Scientist: The target is a response regulatory domain-containing protein from a Latescibacteria bacterium: MLLVEDEDPLREILREFFENRGYEVVAVGSGEEALEVISNKKFQIGLFDLKLPGMDGIELARRAQENDPDMLMLIMTGYPSEESVKKAAESGVYDYIVKPFRLEELEKIIEQVTKEWRMSRENRRLRKKLADLEGEIW

The starting design is an 80-residue minibinder: GPAERRRQAILRKRLIFVLRIVGKIMAKVTDPDDAEELEELQEIAEETLERVEAGQPRPDDDEIIDEILNRFAEILFAMQ

The two are predicted to dock like this:
Amino acid sequence: MLLVEDEDPLREILREFFENRGYEVVAVGSGEEALEVISNKKFQIGLFDLKLPGMDGIELARRAQENDPDMLMLIMTGYPSEESVKKAAESGVYDYIVKPFRLEELEKIIEQVTKEWRMSRENRRLRKKLADLEGEIW
Amino acid sequence: GPAERRRQAILRKRLIFVLRIVGKIMAKVTDPDDAEELEELQEIAEETLERVEAGQPRPDDDEIIDEILNRFAEILFAMQ
Repeated sequence: MLLVEDEDPLREILREFFENRGYEVVAVGSGEEALEVISNKKFQIGLFDLKLPGMDGIELARRAQENDPDMLMLIMTGYPSEESVKKAAESGVYDYIVKPFRLEELEKIIEQVTKEWRMSRENRRLRKKLADLEGEIW
Repeated sequence: GPAERRRQAILRKRLIFVLRIVGKIMAKVTDPDDAEELEELQEIAEETLERVEAGQPRPDDDEIIDEILNRFAEILFAMQ
């Protein structure tokens, strides 16, 4: 899981919460740091604050999607607008969560996203296997 | 047993984390009601840690820690 949150105590709280639940978490404070990390490591799930220094979370999601189309991304936001929701949809963001939220609410969403990622990967694996078998028949 | 000692060690580590985080939030908070809540949460965490270190962890100590972390997050969300 890639966590991008510029508020240090909140970033530490989120990291501890998910690490305690068995997630491997890489936590950074900016979109620029996140892009460096993505260039060197694959992630299943991204959790990005919308409001970040420099690059915002929607632009980060767009670039992360270009790097790995299979990565599923959530945006955390305090005030979703019609424009930000539209931009998120155009950027391939999987979903968003509105602040304030309970940590358990976020956990449930992350569990759902993790399951979706696994099912999507399994579907791609099965499609490749079927295509390989069709080639062998003929 | 080993499992009970492992849980006690995890709880202790989490409570020390909570006490470190409350200090970071307190340095940022300006609302006196939030500051008072942080002091109360700090006391709860200190009392819980003392009990855990005395070998008396309770089944709901994980929920107590999670609730404290939720209250911290709520206060931080209100500052944004």

Where do they meet?

Colleague: The binder's first and third helices lie against a nonpolar patch formed by target Pro9, Leu10, Ile13, Pro100, Phe101 and Leu103. Around it are the target's acidic Glu7, Asp8, Glu12, Glu16 and Glu104, and its basic Arg21, Lys99 and Arg102. All structures and outcomes here are computed, and none is confirmed by experiment.

Scientist: Does mutating binder Glu74 to Gln give better affinity?

Colleague: Yes, better predicted affinity. Glu74, in the third helix, only grazes target Pro100, whereas Gln74 hydrogen bonds to the backbone of target Phe101. An amide can donate a hydrogen bond and a carboxylate cannot, which may explain the gain. This mutant becomes the working design.

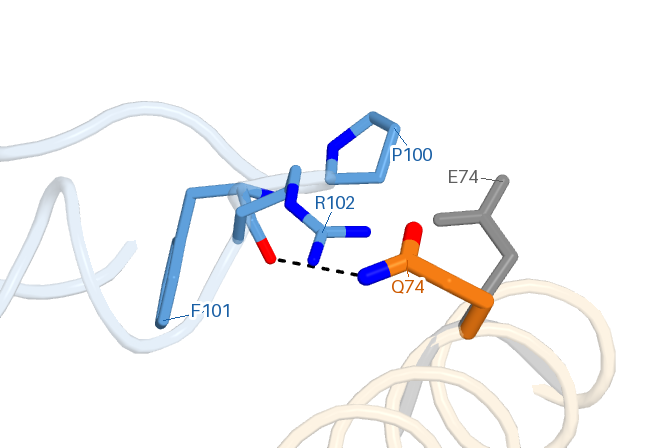
Glu74 to Gln beside target Pro100, Phe101 and Arg102, with the old side chain gray, the new one orange and target residues blue. The close-ups each come from a single predicted structure, whose polar contacts are dashed; the description keeps to bonds found in a majority of the models.

Scientist: True or false: binder Phe77 to Leu would boost affinity.

Colleague: False; predicted affinity goes down sharply. Phe77, late in the third helix, rests against target Leu10, Lys99, Pro100 and Phe101. Leucine loses Pro100, and new contacts elsewhere, such as binder Ala73 with target Leu103, do not compensate. The site probably needs a broad, flat ring.

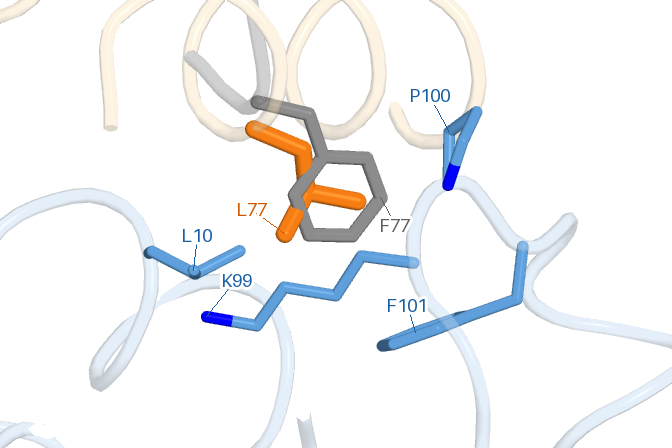
Phe77 to Leu with target Leu10, Lys99, Pro100 and Phe101.

Scientist: What is the net effect of binder Leu69 to Val?

Colleague: A large net loss in predicted binding. Leu69 reaches from the third helix to target Ile13, while the shorter valine merely brushes Ile13 and Leu103. Binder Arg14 also stops lying against target Glu16 and Asn20. Nonpolar character alone seems insufficient without the reach.

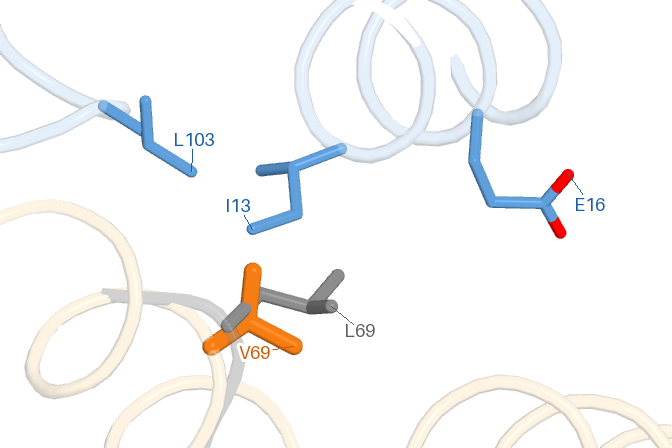
Leu69 to Val near target Ile13, Glu16 and Leu103.

Scientist: Is affinity better with binder Phe77 to His?

Colleague: No, it is predicted to be much poorer. The mutant has no reliable modelled placement, so its contacts are unknown. Histidine is aromatic but smaller and more polar, plausibly a poor match for the largely nonpolar surface that Phe77 covers.

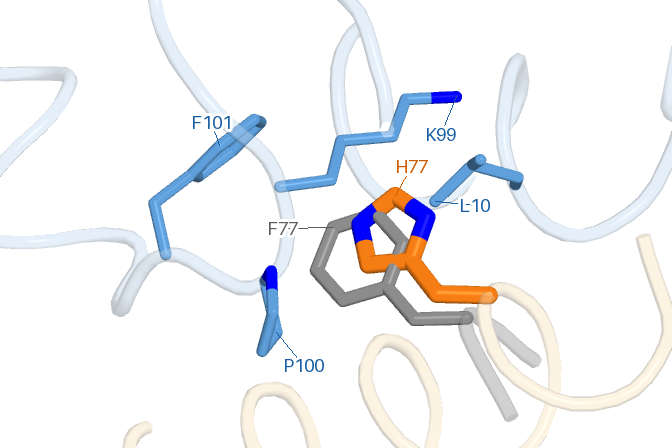
Phe77 to His with target Leu10, Lys99, Pro100 and Phe101.

Scientist: True or false: binder Arg14 to Thr would raise affinity.

Colleague: False; computed affinity falls a long way. Arg14, in the first helix, lies along target Glu16 and Asn20 and forms a salt bridge with Glu16, though it is near the like charge of target Arg21. Threonine just hydrogen bonds to Asn20, while binder Lys13 picks up Glu16 and Asn20. Binder Ile21 also moves from target Ile13 to Pro9, so the branched threonine may disturb how the helix sits.

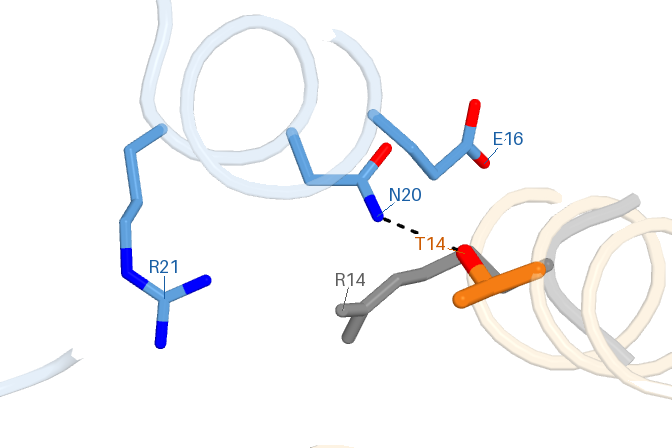
Arg14 to Thr beside target Glu16, Asn20 and Arg21.

Scientist: How does binder Lys28 to His affect binding overall?

Colleague: A net loss is predicted. Lys28, further along the first helix, pairs with target Glu7 and leans on Pro9. Histidine, shorter and mostly uncharged, holds no lasting contact. Binder Gln80 gains a hydrogen bond to Glu7, apparently too little to replace the salt bridge.

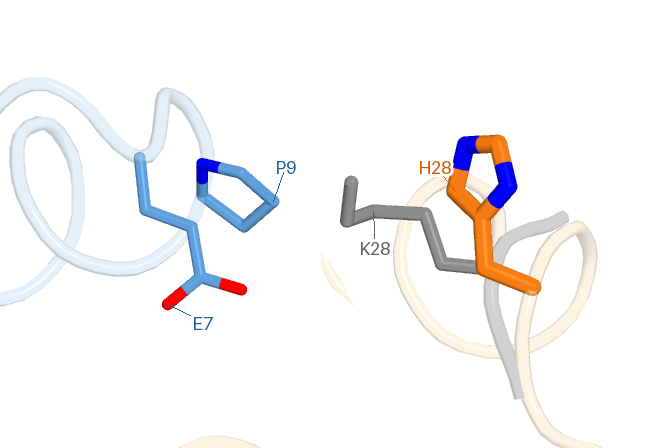
Lys28 to His near target Glu7 and Pro9.

Scientist: Does binder Asn70 to Leu improve affinity?

Colleague: No, the prediction is far poorer, and the complex cannot be modelled with confidence. Asn70, in the third helix, nestles against target Arg102 and Leu103 and hydrogen bonds to the Leu103 backbone and to Glu104. Leucine is similar in size but cannot make those bonds, which is the likely problem.

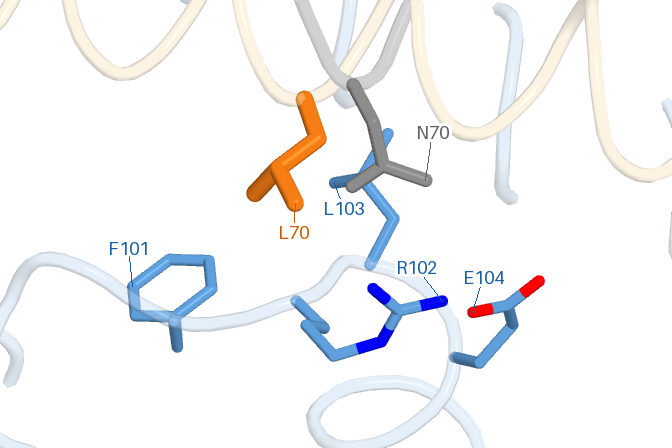
Asn70 to Leu with target Phe101, Arg102, Leu103 and Glu104.

Scientist: True or false: binder Arg14 to Asn would boost affinity.

Colleague: True, predicted affinity goes up, and this mutation joins Gln74 in the working design. Asn14 gives up arginine's contacts for a hydrogen bond to target Asn20, and no positive charge remains at this position near target Arg21. Binder Lys13 takes over the Glu16 salt bridge, and binder Lys28 lies closer against target Glu7.

Scientist: Doesn't threonine do much the same?

Colleague: It does, so charge relief and the Asn20 bond cannot be the whole explanation. Asparagine leaves binder Ile21 on target Ile13, which may matter, but the contacts do not settle it.

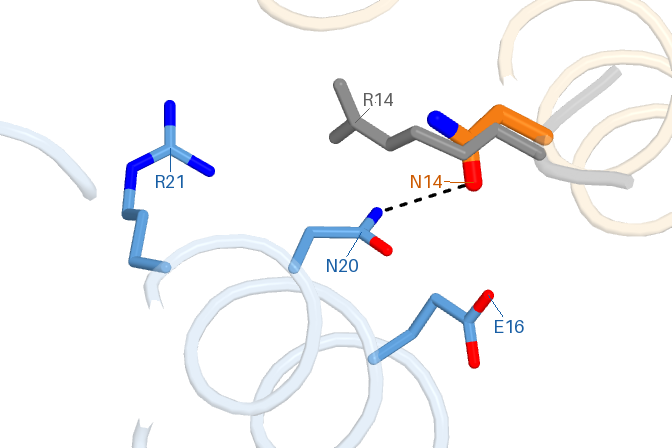
Arg14 to Asn beside target Glu16, Asn20 and Arg21.

Scientist: What is the net effect of binder Lys24 to Glu?

Colleague: Essentially none on predicted binding, so Lys24 stays. This first-helix lysine forms salt bridges with target Asp8 and Glu12. Glutamate loses them and puts a like charge near Glu12. The contacts do not explain this tolerance, although salt bridges exposed to water often contribute little.

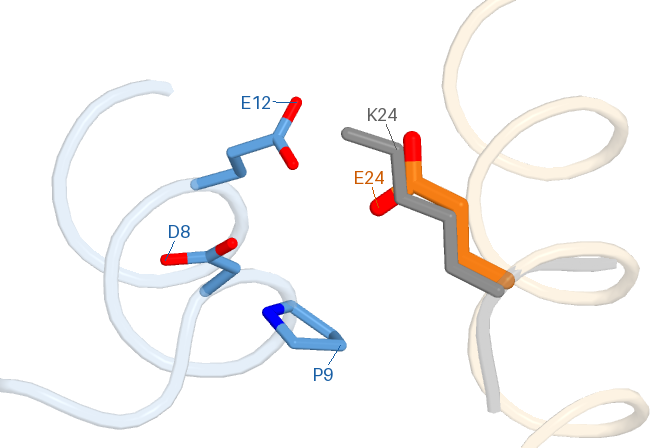
Lys24 to Glu near target Asp8, Pro9 and Glu12.

Scientist: Does binder Phe72 to Met give better affinity than the working design?

Colleague: No, about equal predicted affinity, and Phe72 is retained. Both side chains reach from the third helix to target Ile13. Elsewhere, binder Ile25 meets target Pro9, Gln80 bonds to target Glu5, and Lys28 eases away from target Glu7. Nonpolar cover seems to be enough here, with or without a ring.

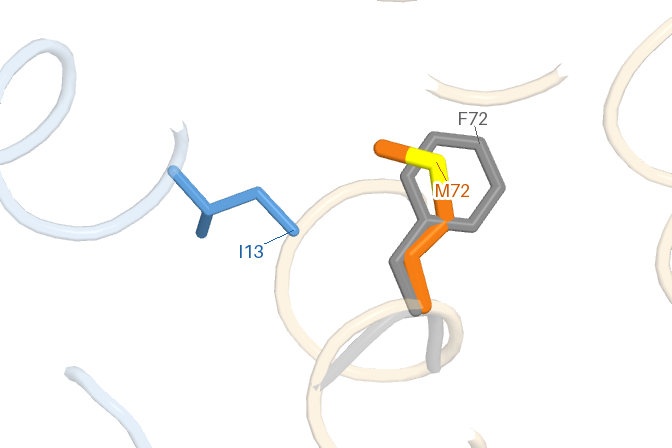
Phe72 to Met against target Ile13.

Scientist: True or false: binder Ala73 to Leu would increase affinity.

Colleague: False; modelled affinity stays level, so alanine remains. Ala73, in the third helix, scarcely reaches target Leu10 and Ile13. Leucine presses against both, as well as Phe101 and Leu103. There is evidently room for it, but the added contact brings no clear benefit.

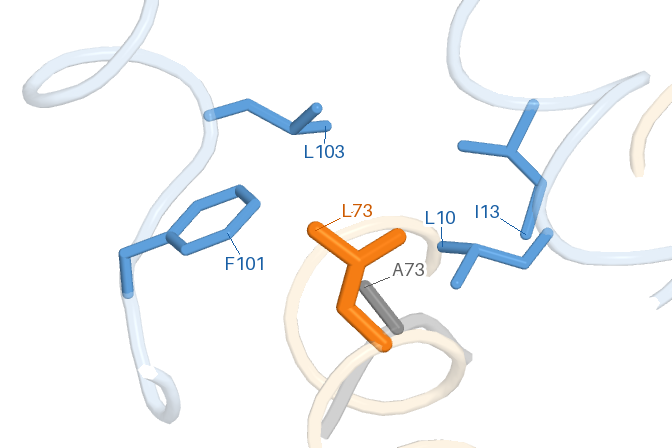
Ala73 to Leu among target Leu10, Ile13, Phe101 and Leu103.

Scientist: What does binder Glu67 to Arg do to binding on balance?

Colleague: It brings a large predicted loss. Glu67, in the third helix, forms a salt bridge with target Arg102, while arginine finds no stable partner. Reversing the charge probably turns attraction into repulsion. Unlike the pairing at binder Lys24, this one appears important.

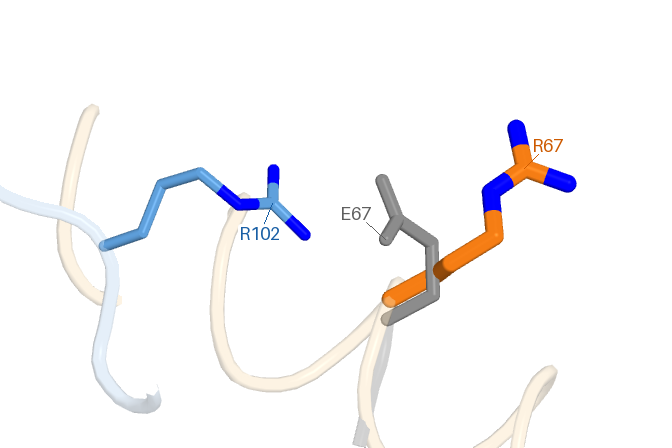
Glu67 to Arg near target Arg102.

Scientist: Is affinity any better with binder Gln56 to Arg?

Colleague: No, it is predicted to be about equal, and the mutation is not kept. Position 56 is in a loop away from the interface, and neither side chain holds on to the target.

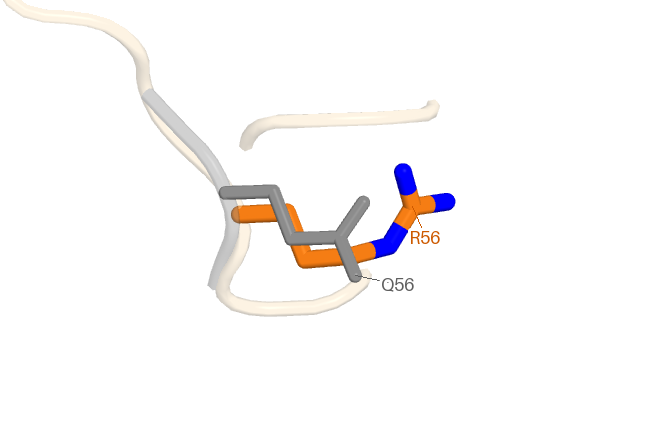
Gln56 to Arg, with no target residue close enough to be drawn.

Scientist: True or false: binder Ala73 to Lys would boost affinity.

Colleague: False; predicted affinity drops steeply, and no dependable binding arrangement emerges. Alanine faces target Leu10 and Ile13, and leucine fits there, so bulk alone is an unlikely cause. Lysine would presumably bury a charge in the nonpolar patch.

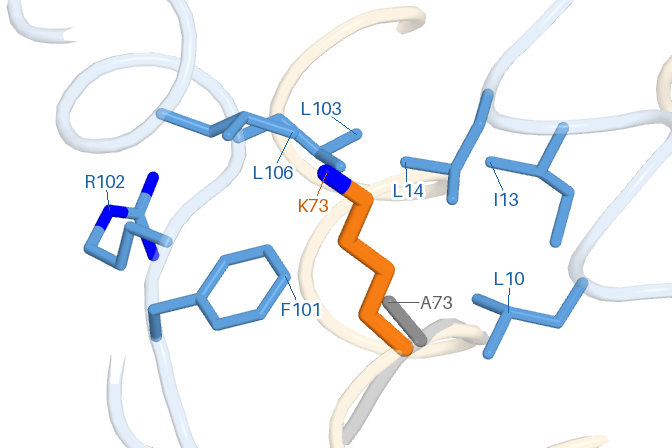
Ala73 to Lys laid onto the earlier design's pose, with target Leu10, Ile13, Leu14, Phe101, Arg102, Leu103 and Leu106.

Scientist: What is the net effect of binder Ile21 to Thr?

Colleague: No real net effect is predicted, so Ile21 stays. From the first helix, isoleucine touches target Glu12 and Ile13, and threonine keeps only Ile13. Its methyl group may preserve the useful part of that packing.

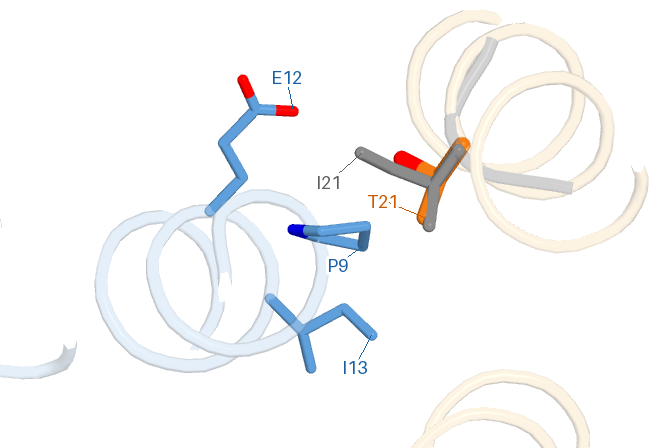
Ile21 to Thr near target Pro9, Glu12 and Ile13.

Scientist: Does binder Phe77 to Trp give better affinity?

Colleague: No, about equal computed affinity, and phenylalanine remains. Tryptophan covers the same target residues: Leu10, Lys99, Pro100 and Phe101. Set beside leucine and histidine, this suggests that a large, mostly nonpolar aromatic is what counts.

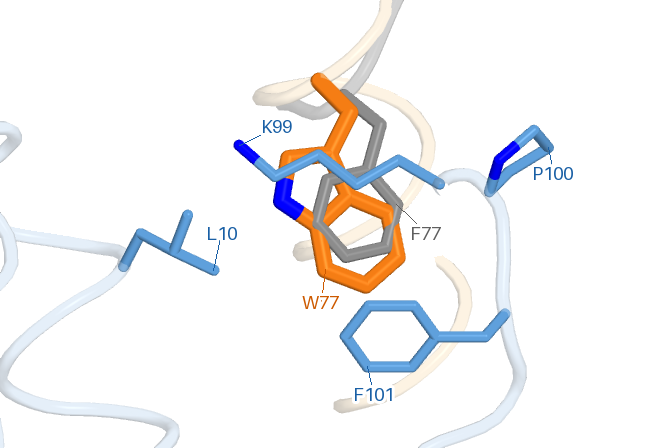
Phe77 to Trp with target Leu10, Lys99, Pro100 and Phe101.

Scientist: True or false: binder Phe17 to Ile would raise affinity.

Colleague: False; predicted affinity holds level, and the working design is unchanged. This first-helix ring spans target Glu12, Ile13 and Glu16, while isoleucine reaches only Glu16. Binder Lys13 and Lys24 lose their bridges to Glu16 and Glu12, respectively. New packing may offset that: binder Asn14 on target Glu16, binder Ile25 on target Pro9, and binder Asp66 on the target's own Phe17.

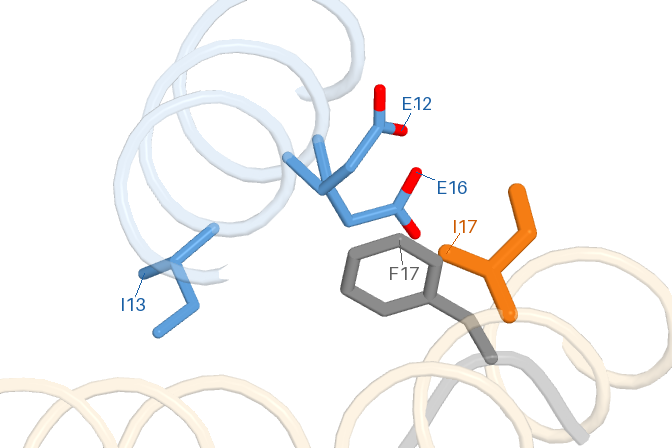
Binder Phe17 to Ile beside target Glu12, Ile13 and Glu16.

Scientist: How does binding change overall with binder Glu67 to Asp?

Colleague: The prediction is a net loss, though a smaller one than with arginine. Aspartate still forms the salt bridge to target Arg102, so the contacts alone do not account for it. The shorter side chain may pair with poorer geometry or suit the helix less well.

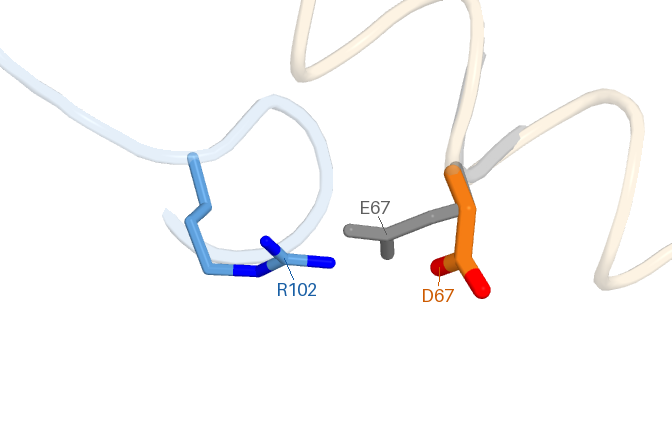
Glu67 to Asp near target Arg102.

Scientist: Does binder Phe77 to Leu improve affinity now that Asn14 is in place?

Colleague: No, predicted affinity is again much poorer. Leucine keeps target Leu10, Lys99 and Phe101 but loses Pro100. Binder Asn14 also loses its bond to target Asn20, and Asp66 its bridge to target Arg21, while Leu76 and Gln80 pick up target Glu7 and Glu5. The preference for a large ring seems to hold in both backgrounds.

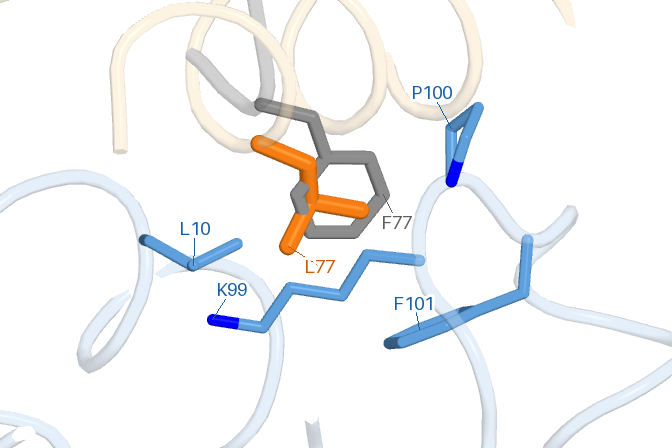
Phe77 to Leu in the Asn14 background, with target Leu10, Lys99, Pro100 and Phe101.

Scientist: Which design is best overall?

Colleague: The one carrying Glu74 to Gln and Arg14 to Asn. It is predicted to bind far better than the start, with a confidently modelled interface. Its sequence is: GPAERRRQAILRKNLIFVLRIVGKIMAKVTDPDDAEELEELQEIAEETLERVEAGQPRPDDDEIIDEILNRFAQILFAMQ

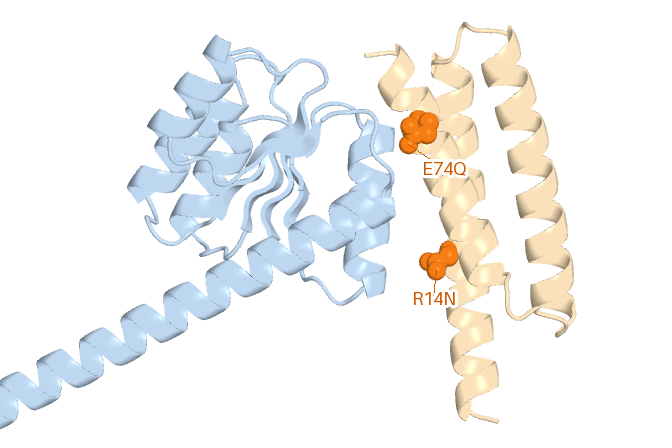
The whole final complex, with the target pale blue, the binder pale orange and the side chains that differ from the start as orange spheres.

Scientist: So what does this target want from a binder?

Colleague: The predictions favor a third helix that covers the nonpolar patch and makes well-matched polar contacts beside it. That means Phe or Trp at binder position 77 over target Leu10 and Pro100, leucine's reach at 69 toward target Ile13, and an uncharged, nonpolar residue at 73. Asn70 and Gln74 supply amides to the backbone of target Leu103 and Phe101, and Glu67 pairs with target Arg102. On the first helix, they favor Asn14 facing target Asn20 and Lys28 facing target Glu7.

Binder positions 17, 21, 24, 56 and 72 each tolerate the one substitution tried. The changes to avoid, by these predictions, are Leu or His at 77, Val at 69, Leu at 70, Lys at 73, Thr at 14, His at 28, and shortening or reversing the charge of the acid at 67.